The target is the carboxylesterase NlhH from a bacterium of the PVC group. Its binding site is formed mostly by loops, several of them rich in glycine, together with parts of neighbouring helices and strands.

The target sequence is: MKRFCRLMIGIVLVAASMEHASSIMAQPPFAPAQKNVAYDDQDKSQVLDVYQTKSEKPAPVMVYIHGGGWRGGSKNQIPGWLRQGFEKGLFSVVAVEYRFTNVDPHPAQVNDCVRAIQFIRHNAGKWNLDPQRIGVTGGSAGGHLTLWVALHDDAAEPKSEDPVEQESSRVNCAISFAGPTDWSLLSEIEHKHPAYRQLLGYEPRTSADEMKQDAKDDVSPISFVSDDDPPVMQVHGDHDDIVPIEHAKKMDQKLQEAGVKSELLIIPGGNHGVAGAGPQVTDRATAFVKEYLLSP

The starting design is an 80-residue minibinder: DDDLEDEDFEDISDTEMYEALQFWKFQAEESAKDPELKKEYRKSLDKFIKEAAESIKKVKNPKLKAAMQKILDEIKELRK

In silico complex, binder last:
């Protein structure tokens, strides 16, 4: 071994560089350190799981909000690119559950996600999380909730008797996979999917013109776009029959008009079930997190 | 759902396909109750069924593959 010193020096330097660049510390298995932690007391679904990365300093956190038409899915359905980021030591993960439409209609879901962010921030020291580096991501209905939380005005109530409500709901970046953005599109493109109606408490066949405009505005993340919004990435298939591509395109245009950092990655031929598939897309999502969450 | 853990969803396409199956099951259930919805979504649902069948073939985890196939079979039954 010592007889190959010059060759070994070259190998050791490359190995040390790769080791230093790829990870600071060995990470625990991808499993919740905290499971089913209640962030509110109105329903049993108001729980979250905390996946704590091993870090000497408070870690940035990616908050995951699952899809399932606001009526199904589970916080246990965490996408692999978030697991991979955790395993590389890039961030901790918090997976949020929320009330479904069979419990309460809008605004229950968005209020639950807002409170979950405030609760995470409130408990950040307890979980070695950096309350100044919170990103949010989700797909489908979770993409909708992701964008709603990220773009809505800060929900902080500094005078509340509830210390969780005193915390900011602002996030540092958002990544939406195939998320609905604009309920006005139900009439513009005559899309009749029942989930959009049931979210607002309407019967599945309700005409878009019969739905109250202020309800459609309030549920639509595009209504809250302003120049102080965080960077947004959207990933969307252009053959998505559940969430038409127009949702992502209108949102991207609105964000750019407001001077907000906006990236739209269109998957040619992509449908709803494969939006965000493949290494090219997940590598870009990870790079976006590095640019806007992990950079000091 | 009850038997699935987060390690069963290691590929992003697996998570999104499972969520799409749940979403289309909801559409199929509502369509079964309403002839106008059934007619409206018949072509899109048939397209989804075909695409989901191809995607499920590619799923590596056998427990997840079986869970997805069960949902797809339920959608096909409701579609009838």
């Amino acid at each position: 071994m010592k007889r190959f010193c010059r060759l070994m020096i070259g190998i050791v330097l490359v190995a040390a560089s790769m080791e230093h660049a790829s990870s600071i510390m060995a990470q625990p298995p991808f499993a919740p350190a905290q499971k089913n932690v209640a962030y509110d007391d109105q329903d049993k679904s108001q729980v979250l799981d905390v996946y704590q990365t091993k870090s000497e300093k408070p870690a940035p956190v990616m908050v995951y909000i699952h899809g399932g038409g606001w009526r199904g899915g589970s916080k246990n359905q965490i996408p692999g690119w978030l697991r991979q980021g955790f395993e590389k030591g890039l961030f901790s993960v918090v997976a949020v559950e929320y009330r479904f439409t069979n419990v309460d209609p809008h605004p229950a879901q968005v209020n639950d996600c807002v409170r979950a962010i405030q609760f995470i921030r409130h408990n950040a020291g307890k979980w070695n999380l950096d309350p100044q580096r919170i990103g949010v991501t989700g797909g489908s209905a979770g993409g909708h909730l992701t964008l709603w939380v990220a773009l809505h005005d800060d929900a902080a109530e500094p005078k509340s008797e509830d210390p969780v409500e005193q915390e900011s709901s602002r996030v540092n970046c958002a990544i939406s996979f195939a998320g609905p953005t604009d309920w006005s599109l139900l009439s513009e493109i005559e899309h009749k999917h029942p989930a959009y109606r049931q979210l607002l408490g309407y019967e599945p066949r309700t005409s878009a013109d019969e739905m109250k405009q202020d309800a459609k505005d309030d549920v639509s993340p595009i209504s809250f776009v302003s120049d102080d919004d965080p960077p947004v990435m959207q990933v969307h298939g252009d053959h998505d029959d559940i969430v038409p591509i127009e949702h992502a395109k209108k949102m991207d245009q609105k964000l750019q008009e407001a001077g907000v950092k906006s990236e739209l990655l269109i998957i040619p031929g992509g449908n709803h079930g494969v939006a965000g598939a493949g290494p090219q897309v997940t590598d870009r999502a990870t790079a976006f997190v590095k640019e806007y969450l992990l950079s000091p | 759902d009850d038997d699935l853990e987060d390690e069963d969803f290691e590929d992003i396409s697996d998570t999104e396909m499972y969520e799409a199956l749940q979403f289309w099951k909801f559409q199929a259930e509502e369509s079964a109750k309403d002839p106008e919805l059934k007619k409206e979504y018949r072509k899109s649902l048939d397209k989804f069924i075909k695409e989901a069948a191809e995607s499920i073939k590619k799923v590596k985890n056998p427990k997840l593959k079986a869970a997805m196939q069960k949902i797809l079979d339920e959608i096909k039954e409701l579609r009838k």

All structures and binding outcomes here are computed predictions, not measurements. Each mutant is made from, and compared with, the best design so far, called the reference.

What happens when E16L replaces a glutamate in the binder's first helix with leucine?

Predicted affinity increases greatly. The starting design cannot be placed reliably on the target, whereas in the mutant L16 rests against target G139 and G273. Glycines offer no countercharge to a glutamate, so a nonpolar side chain is probably easier to bury there. This mutant becomes the reference.

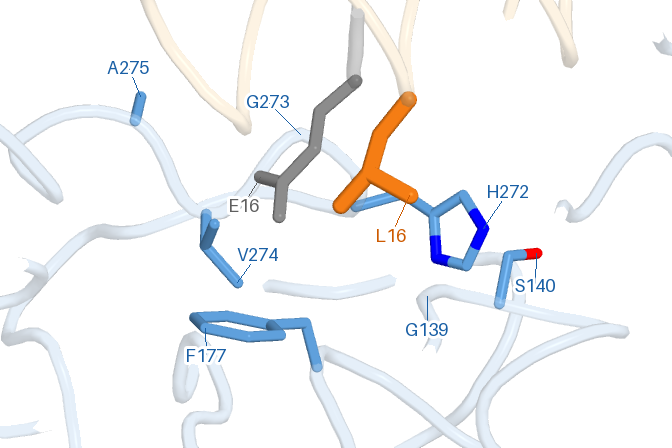
E16L is shown near target G139, F177, G273 and V274, with the old side chain gray, the new one orange and target residues blue. Throughout, dashed lines are the polar contacts of just the one model drawn; only those that persist from model to model count as bonds in the text.

How does the binder respond to Q22Y in helix 1 together with D34W in the following loop?

The pair decreases predicted affinity and is not kept. Binder Q22 only grazes target G73 and Q77, while Y22 lies against G68, G72 and G73. Binder W34 still touches target R205 but cannot form the salt bridge that D34 makes. Losing that charge pair may outweigh the added packing, although neither mutation is tested alone.

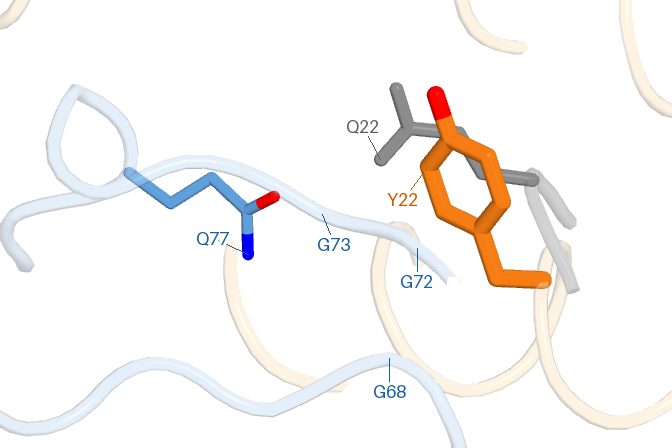
Q22Y is shown with target G68, G72, G73 and Q77.

What do D6L and F9Y, both in the binder's N-terminal loop, do together?

They cause a large decrease in predicted affinity. Binder D6 touches target F30 and I78 and hydrogen-bonds to Y51; L6 touches F30, Y51 and N76 without that bond. Binder Y9 keeps the contact F9 has with target Q77 but loses its backbone hydrogen bond to G80. The loop may be less well anchored, though the blame cannot be divided between the mutations. Both are dropped.

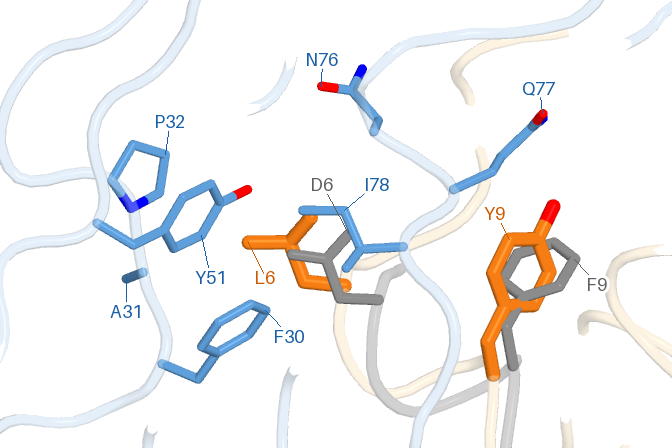
D6L and F9Y appear beside target F30, Y51, N76, Q77 and I78.

Does I12L, which moves a side-chain branch in helix 1, make a difference?

Yes, predicted affinity decreases sharply, and I12 stays. Binder I12 contacts target P79 and F177, whereas L12 keeps F177 but trades P79 for T282. Contacts also rearrange farther along the helix. The two side chains are similarly hydrophobic, so shape is the likelier cause.

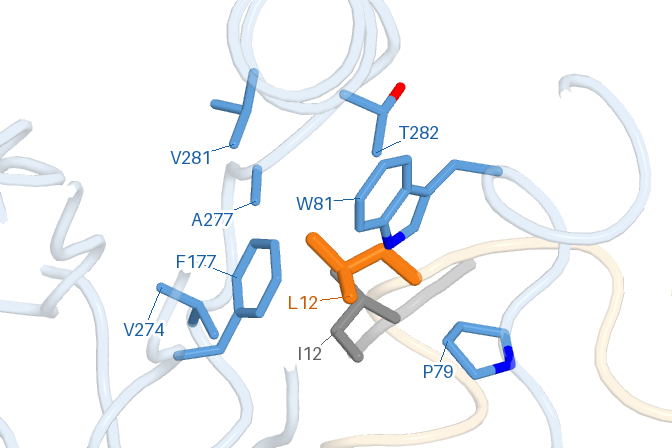
I12L is drawn among target P79, W81, F177 and T282.

What follows when F26I exchanges an aromatic ring in helix 1 for a smaller, branched side chain?

Predicted affinity increases. Binder F26 leans only on target R71, while I26 also reaches G69, P194 and A195. The compact isoleucine seems to fit better between the target's glycine-rich loop and the facing helix. Nearby, binder F23 leaves target G68 and P194 and gains I242. F26I joins E16L in the reference.

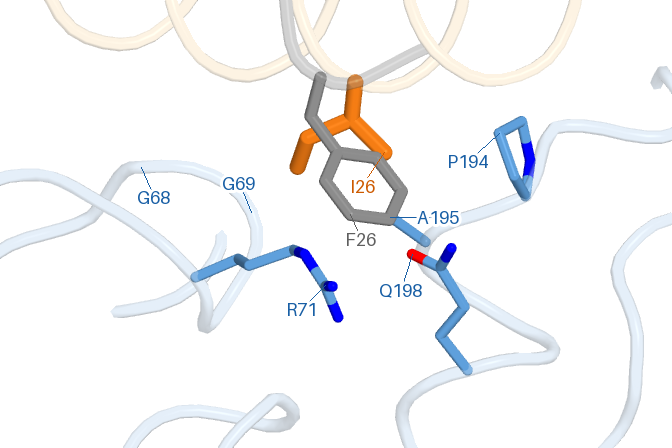
F26I is shown near target G69, R71, P194 and A195, with the old binder superimposed on the new pose.

How does Q27L, from polar to nonpolar at the next helix position, fare?

A large decrease in predicted affinity results. Binder Q27 lies against target H193 and P194, but L27 retains only P194. The whole binder shifts, and its distant N-terminal loop loses contacts with target F30, I78 and G80. Glutamine may help set the position of the helix, and it is retained.

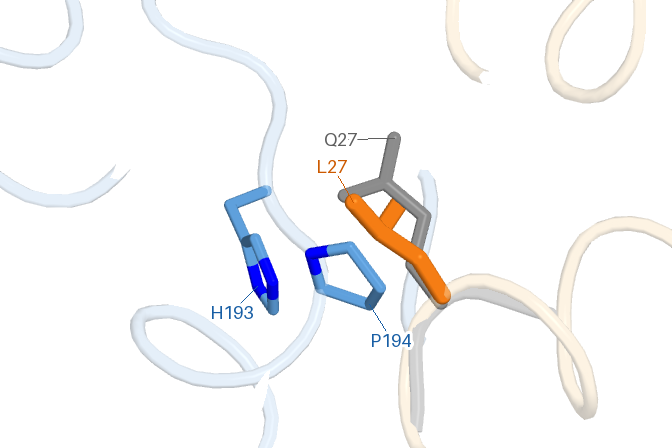
Q27L appears with target H193 and P194.

What is the effect of I26L, which swaps one isomer for another in helix 1?

Predicted affinity decreases steeply. Binder L26 touches only target R71, giving up G69, P194 and A195, and the binder moves, again losing contacts in its N-terminal loop. Since phenylalanine and leucine both fall short of isoleucine, this position appears to favor branching close to the backbone over hydrophobicity alone. The reference keeps I26.

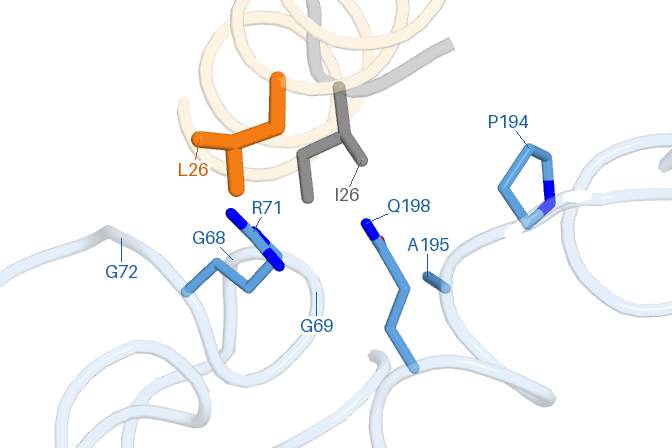
I26L is drawn with target G69, R71, P194 and A195.

What does T15F do by placing a ring in helix 1?

It decreases predicted affinity. Binder T15 just brushes target Y64, Q77 and P79, while F15 presses against these and I78. However, binder I12 loses target P79, L16 loses target G139, and D6 loses target I78. The ring seems to gain its contacts at the expense of other binder residues, and T15 remains.

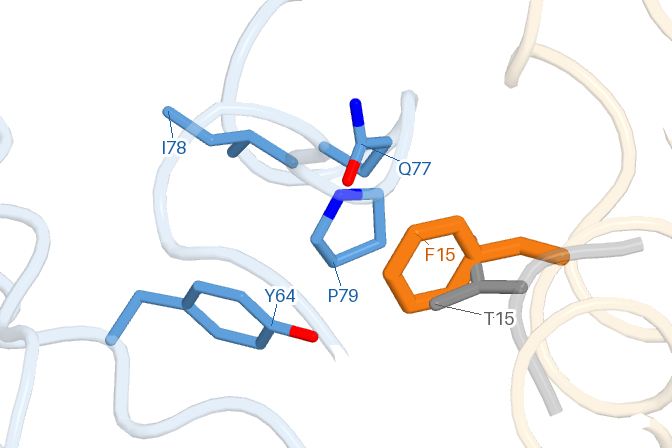
T15F is shown beside target Y64, Q77, I78 and P79.

Does D1N, which removes a negative charge at the binder's N terminus, matter?

Predicted affinity is essentially unchanged. Binder D1 has no lasting contact with the target, and N1 only skims target Q77. A residue so peripheral probably contributes little in either form. The mutation is not carried forward.

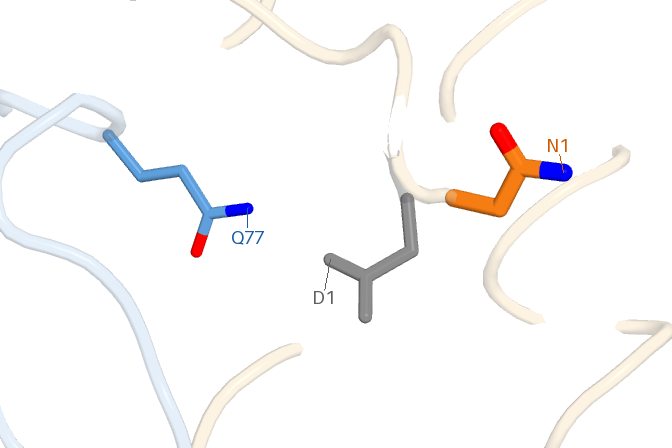
D1N appears with target Q77.

What comes of E19Y, in the middle of helix 1?

Predicted affinity stays about the same. Binder E19 touches target G67 and hydrogen-bonds to its backbone and to Y64. Y19 preserves these interactions, adds a bond to the backbone of target Q77, and contacts H66, G139 and S140. The contacts do not explain why these additions bring no gain. The reference retains E19.

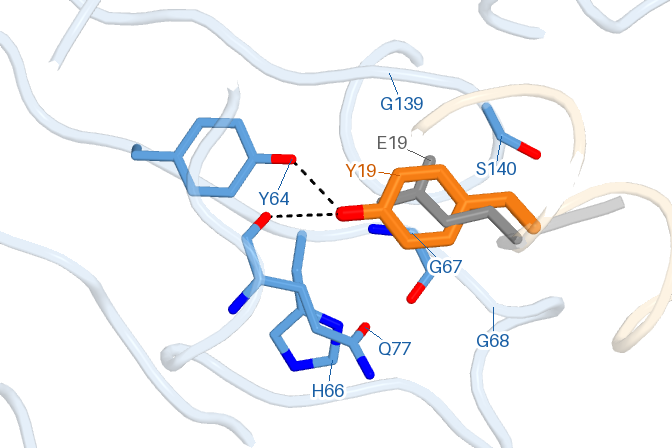
E19Y is drawn among target Y64, H66, G67, Q77, G139 and S140.

How does S13H, near the start of helix 1, compare with the reference?

Its predicted affinity decreases, so S13 is kept. The serine makes only glancing contact with target G273, V274 and A277, while H13 sits against G273 and A275 and hydrogen-bonds to the G273 backbone. The contacts alone do not account for the loss; fitting a bulky polar ring against this loop may carry a cost.

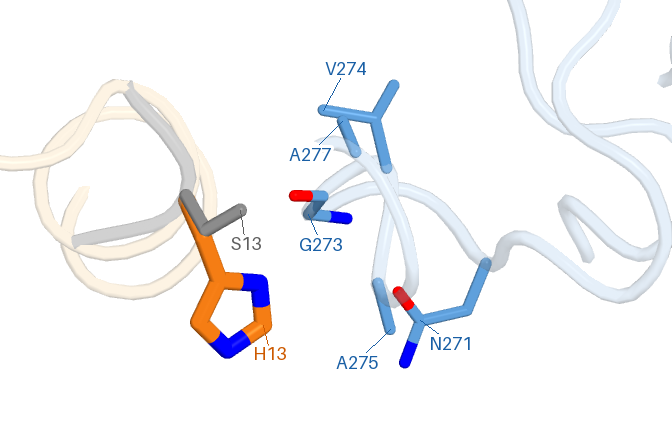
S13H is shown near target G273, V274, A275 and A277.

What happens when F23L in helix 1 is combined with Y41W in helix 2?

There is a decrease in predicted affinity. Binder F23 nestles among target G69, W70, H193, A195 and I242. L23 loses W70 and A195, though it gains H272 and a bond from its own backbone to H193. Binder W41 keeps target P194 but lacks the packing and hydrogen bond that Y41 makes with target K192. Either mutation could be responsible, and neither is kept.

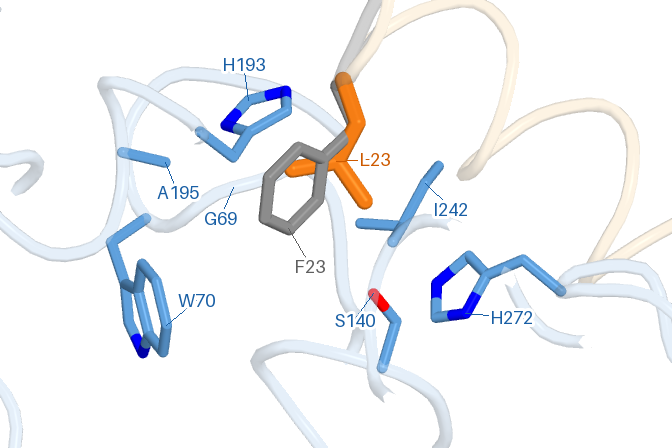
F23L appears among target G69, W70, H193, A195, I242 and H272.

What does W24H, a smaller and more polar ring in helix 1, bring?

Predicted affinity decreases greatly. Both side chains touch target I242, but with histidine the binder repositions. It gains contacts with target R71 and N271 while its N-terminal loop loses those with F30, I78 and Q77. The broad tryptophan ring may steady the binder's orientation, and it stays.

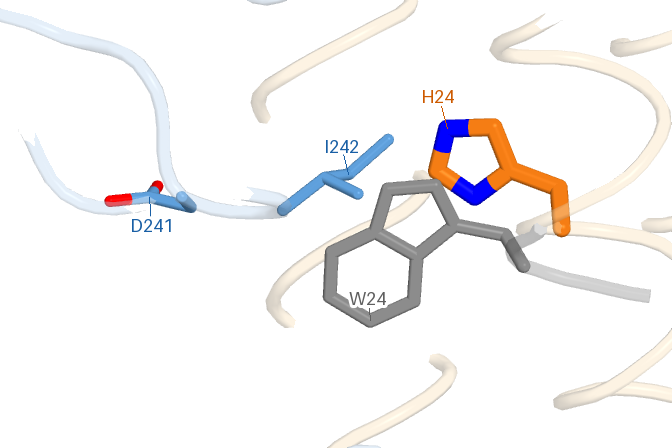
W24H is drawn beside target D241 and I242.

How does D6P in the N-terminal loop fare alongside E30D in helix 1?

The pair leaves predicted affinity about level. Binder P6 keeps the contacts of D6 with target F30 and I78, and rests against N76 in place of a backbone hydrogen bond. Binder D30, shorter than E30, loses target P194, keeps P204 and the bond to Q198, and forms a salt bridge with R71. The mutations may be neutral or may offset each other. Neither enters the reference from this mutant.

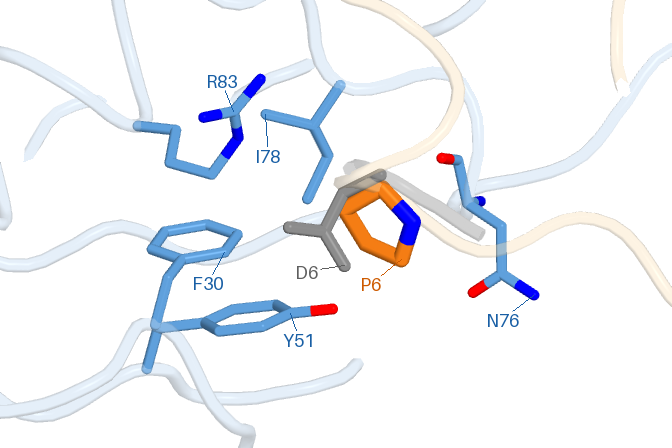
D6P is shown with target F30, Y51, N76, I78 and R83.

And what if D6P is paired with Q22L in helix 1?

Predicted affinity increases, and this mutant becomes the reference. Binder P6 again lies against target F30, N76 and I78, and the backbone of binder L4 now hydrogen-bonds to N76. Binder L22 touches target G68, as Q22 does in the preceding reference. Proline may stiffen the loop, and leucine may be easier to bury than glutamine. The contrast with the previous mutant hints at a role for Q22L, but no mutant isolates it.

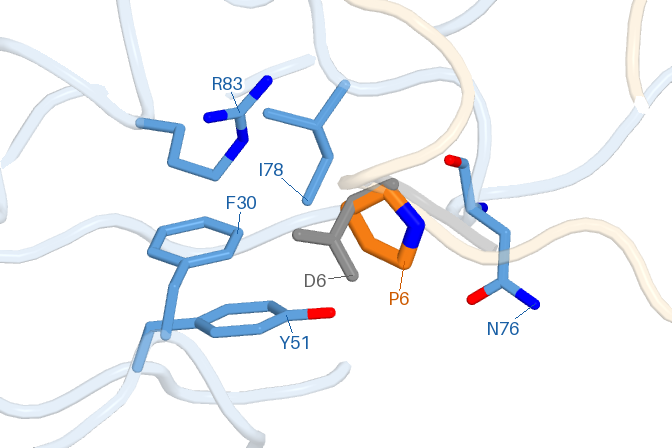
D6P appears near target F30, N76 and I78.

The best design overall carries D6P, E16L, Q22L and F26I. Its interface is modelled with confidence, and its predicted affinity is far above that of the starting design.

Its sequence is: DDDLEPEDFEDISDTLMYEALLFWKIQAEESAKDPELKKEYRKSLDKFIKEAAESIKKVKNPKLKAAMQKILDEIKELRK

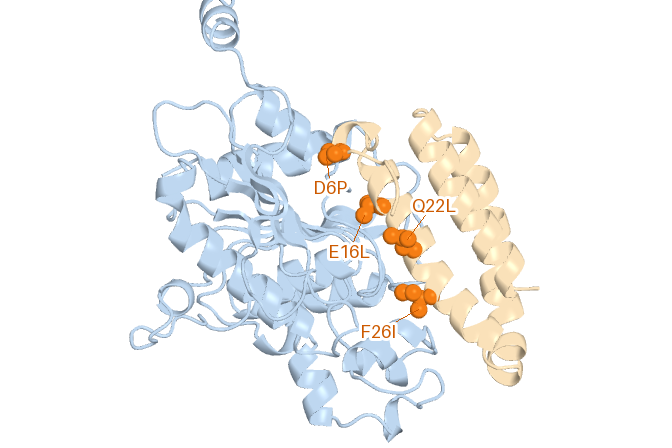
The whole complex is shown with the target pale blue, the binder pale orange, and the side chains changed by D6P, E16L, Q22L and F26I as orange spheres.

For this target, the predictions favor a first helix that carries the interface on closely fitted nonpolar side chains. The clearest preferences are leucine at binder position 16, against target G139, F177, G273 and V274, and isoleucine at positions 12 and 26. They also favor tryptophan at 24, glutamine at 27 and small residues at 13 and 15. Position 19 accepts glutamate or tyrosine, both of which hydrogen-bond to target Y64 and G67.

Support for binder P6, F9, L22, F23, D34 and Y41 is less direct, because it comes from paired mutations. In the modelled complex, P6 and F9 hold the N-terminal loop on the target, L22 and F23 cover the target's glycine-rich loop, D34 pairs with target R205, and Y41 bonds to the backbone of target K192. The predictions disfavor glutamate at binder position 16, leucine at 12, 26 or 27, histidine at 24, and bulky rings at 13 or 15, even where those rings add contacts.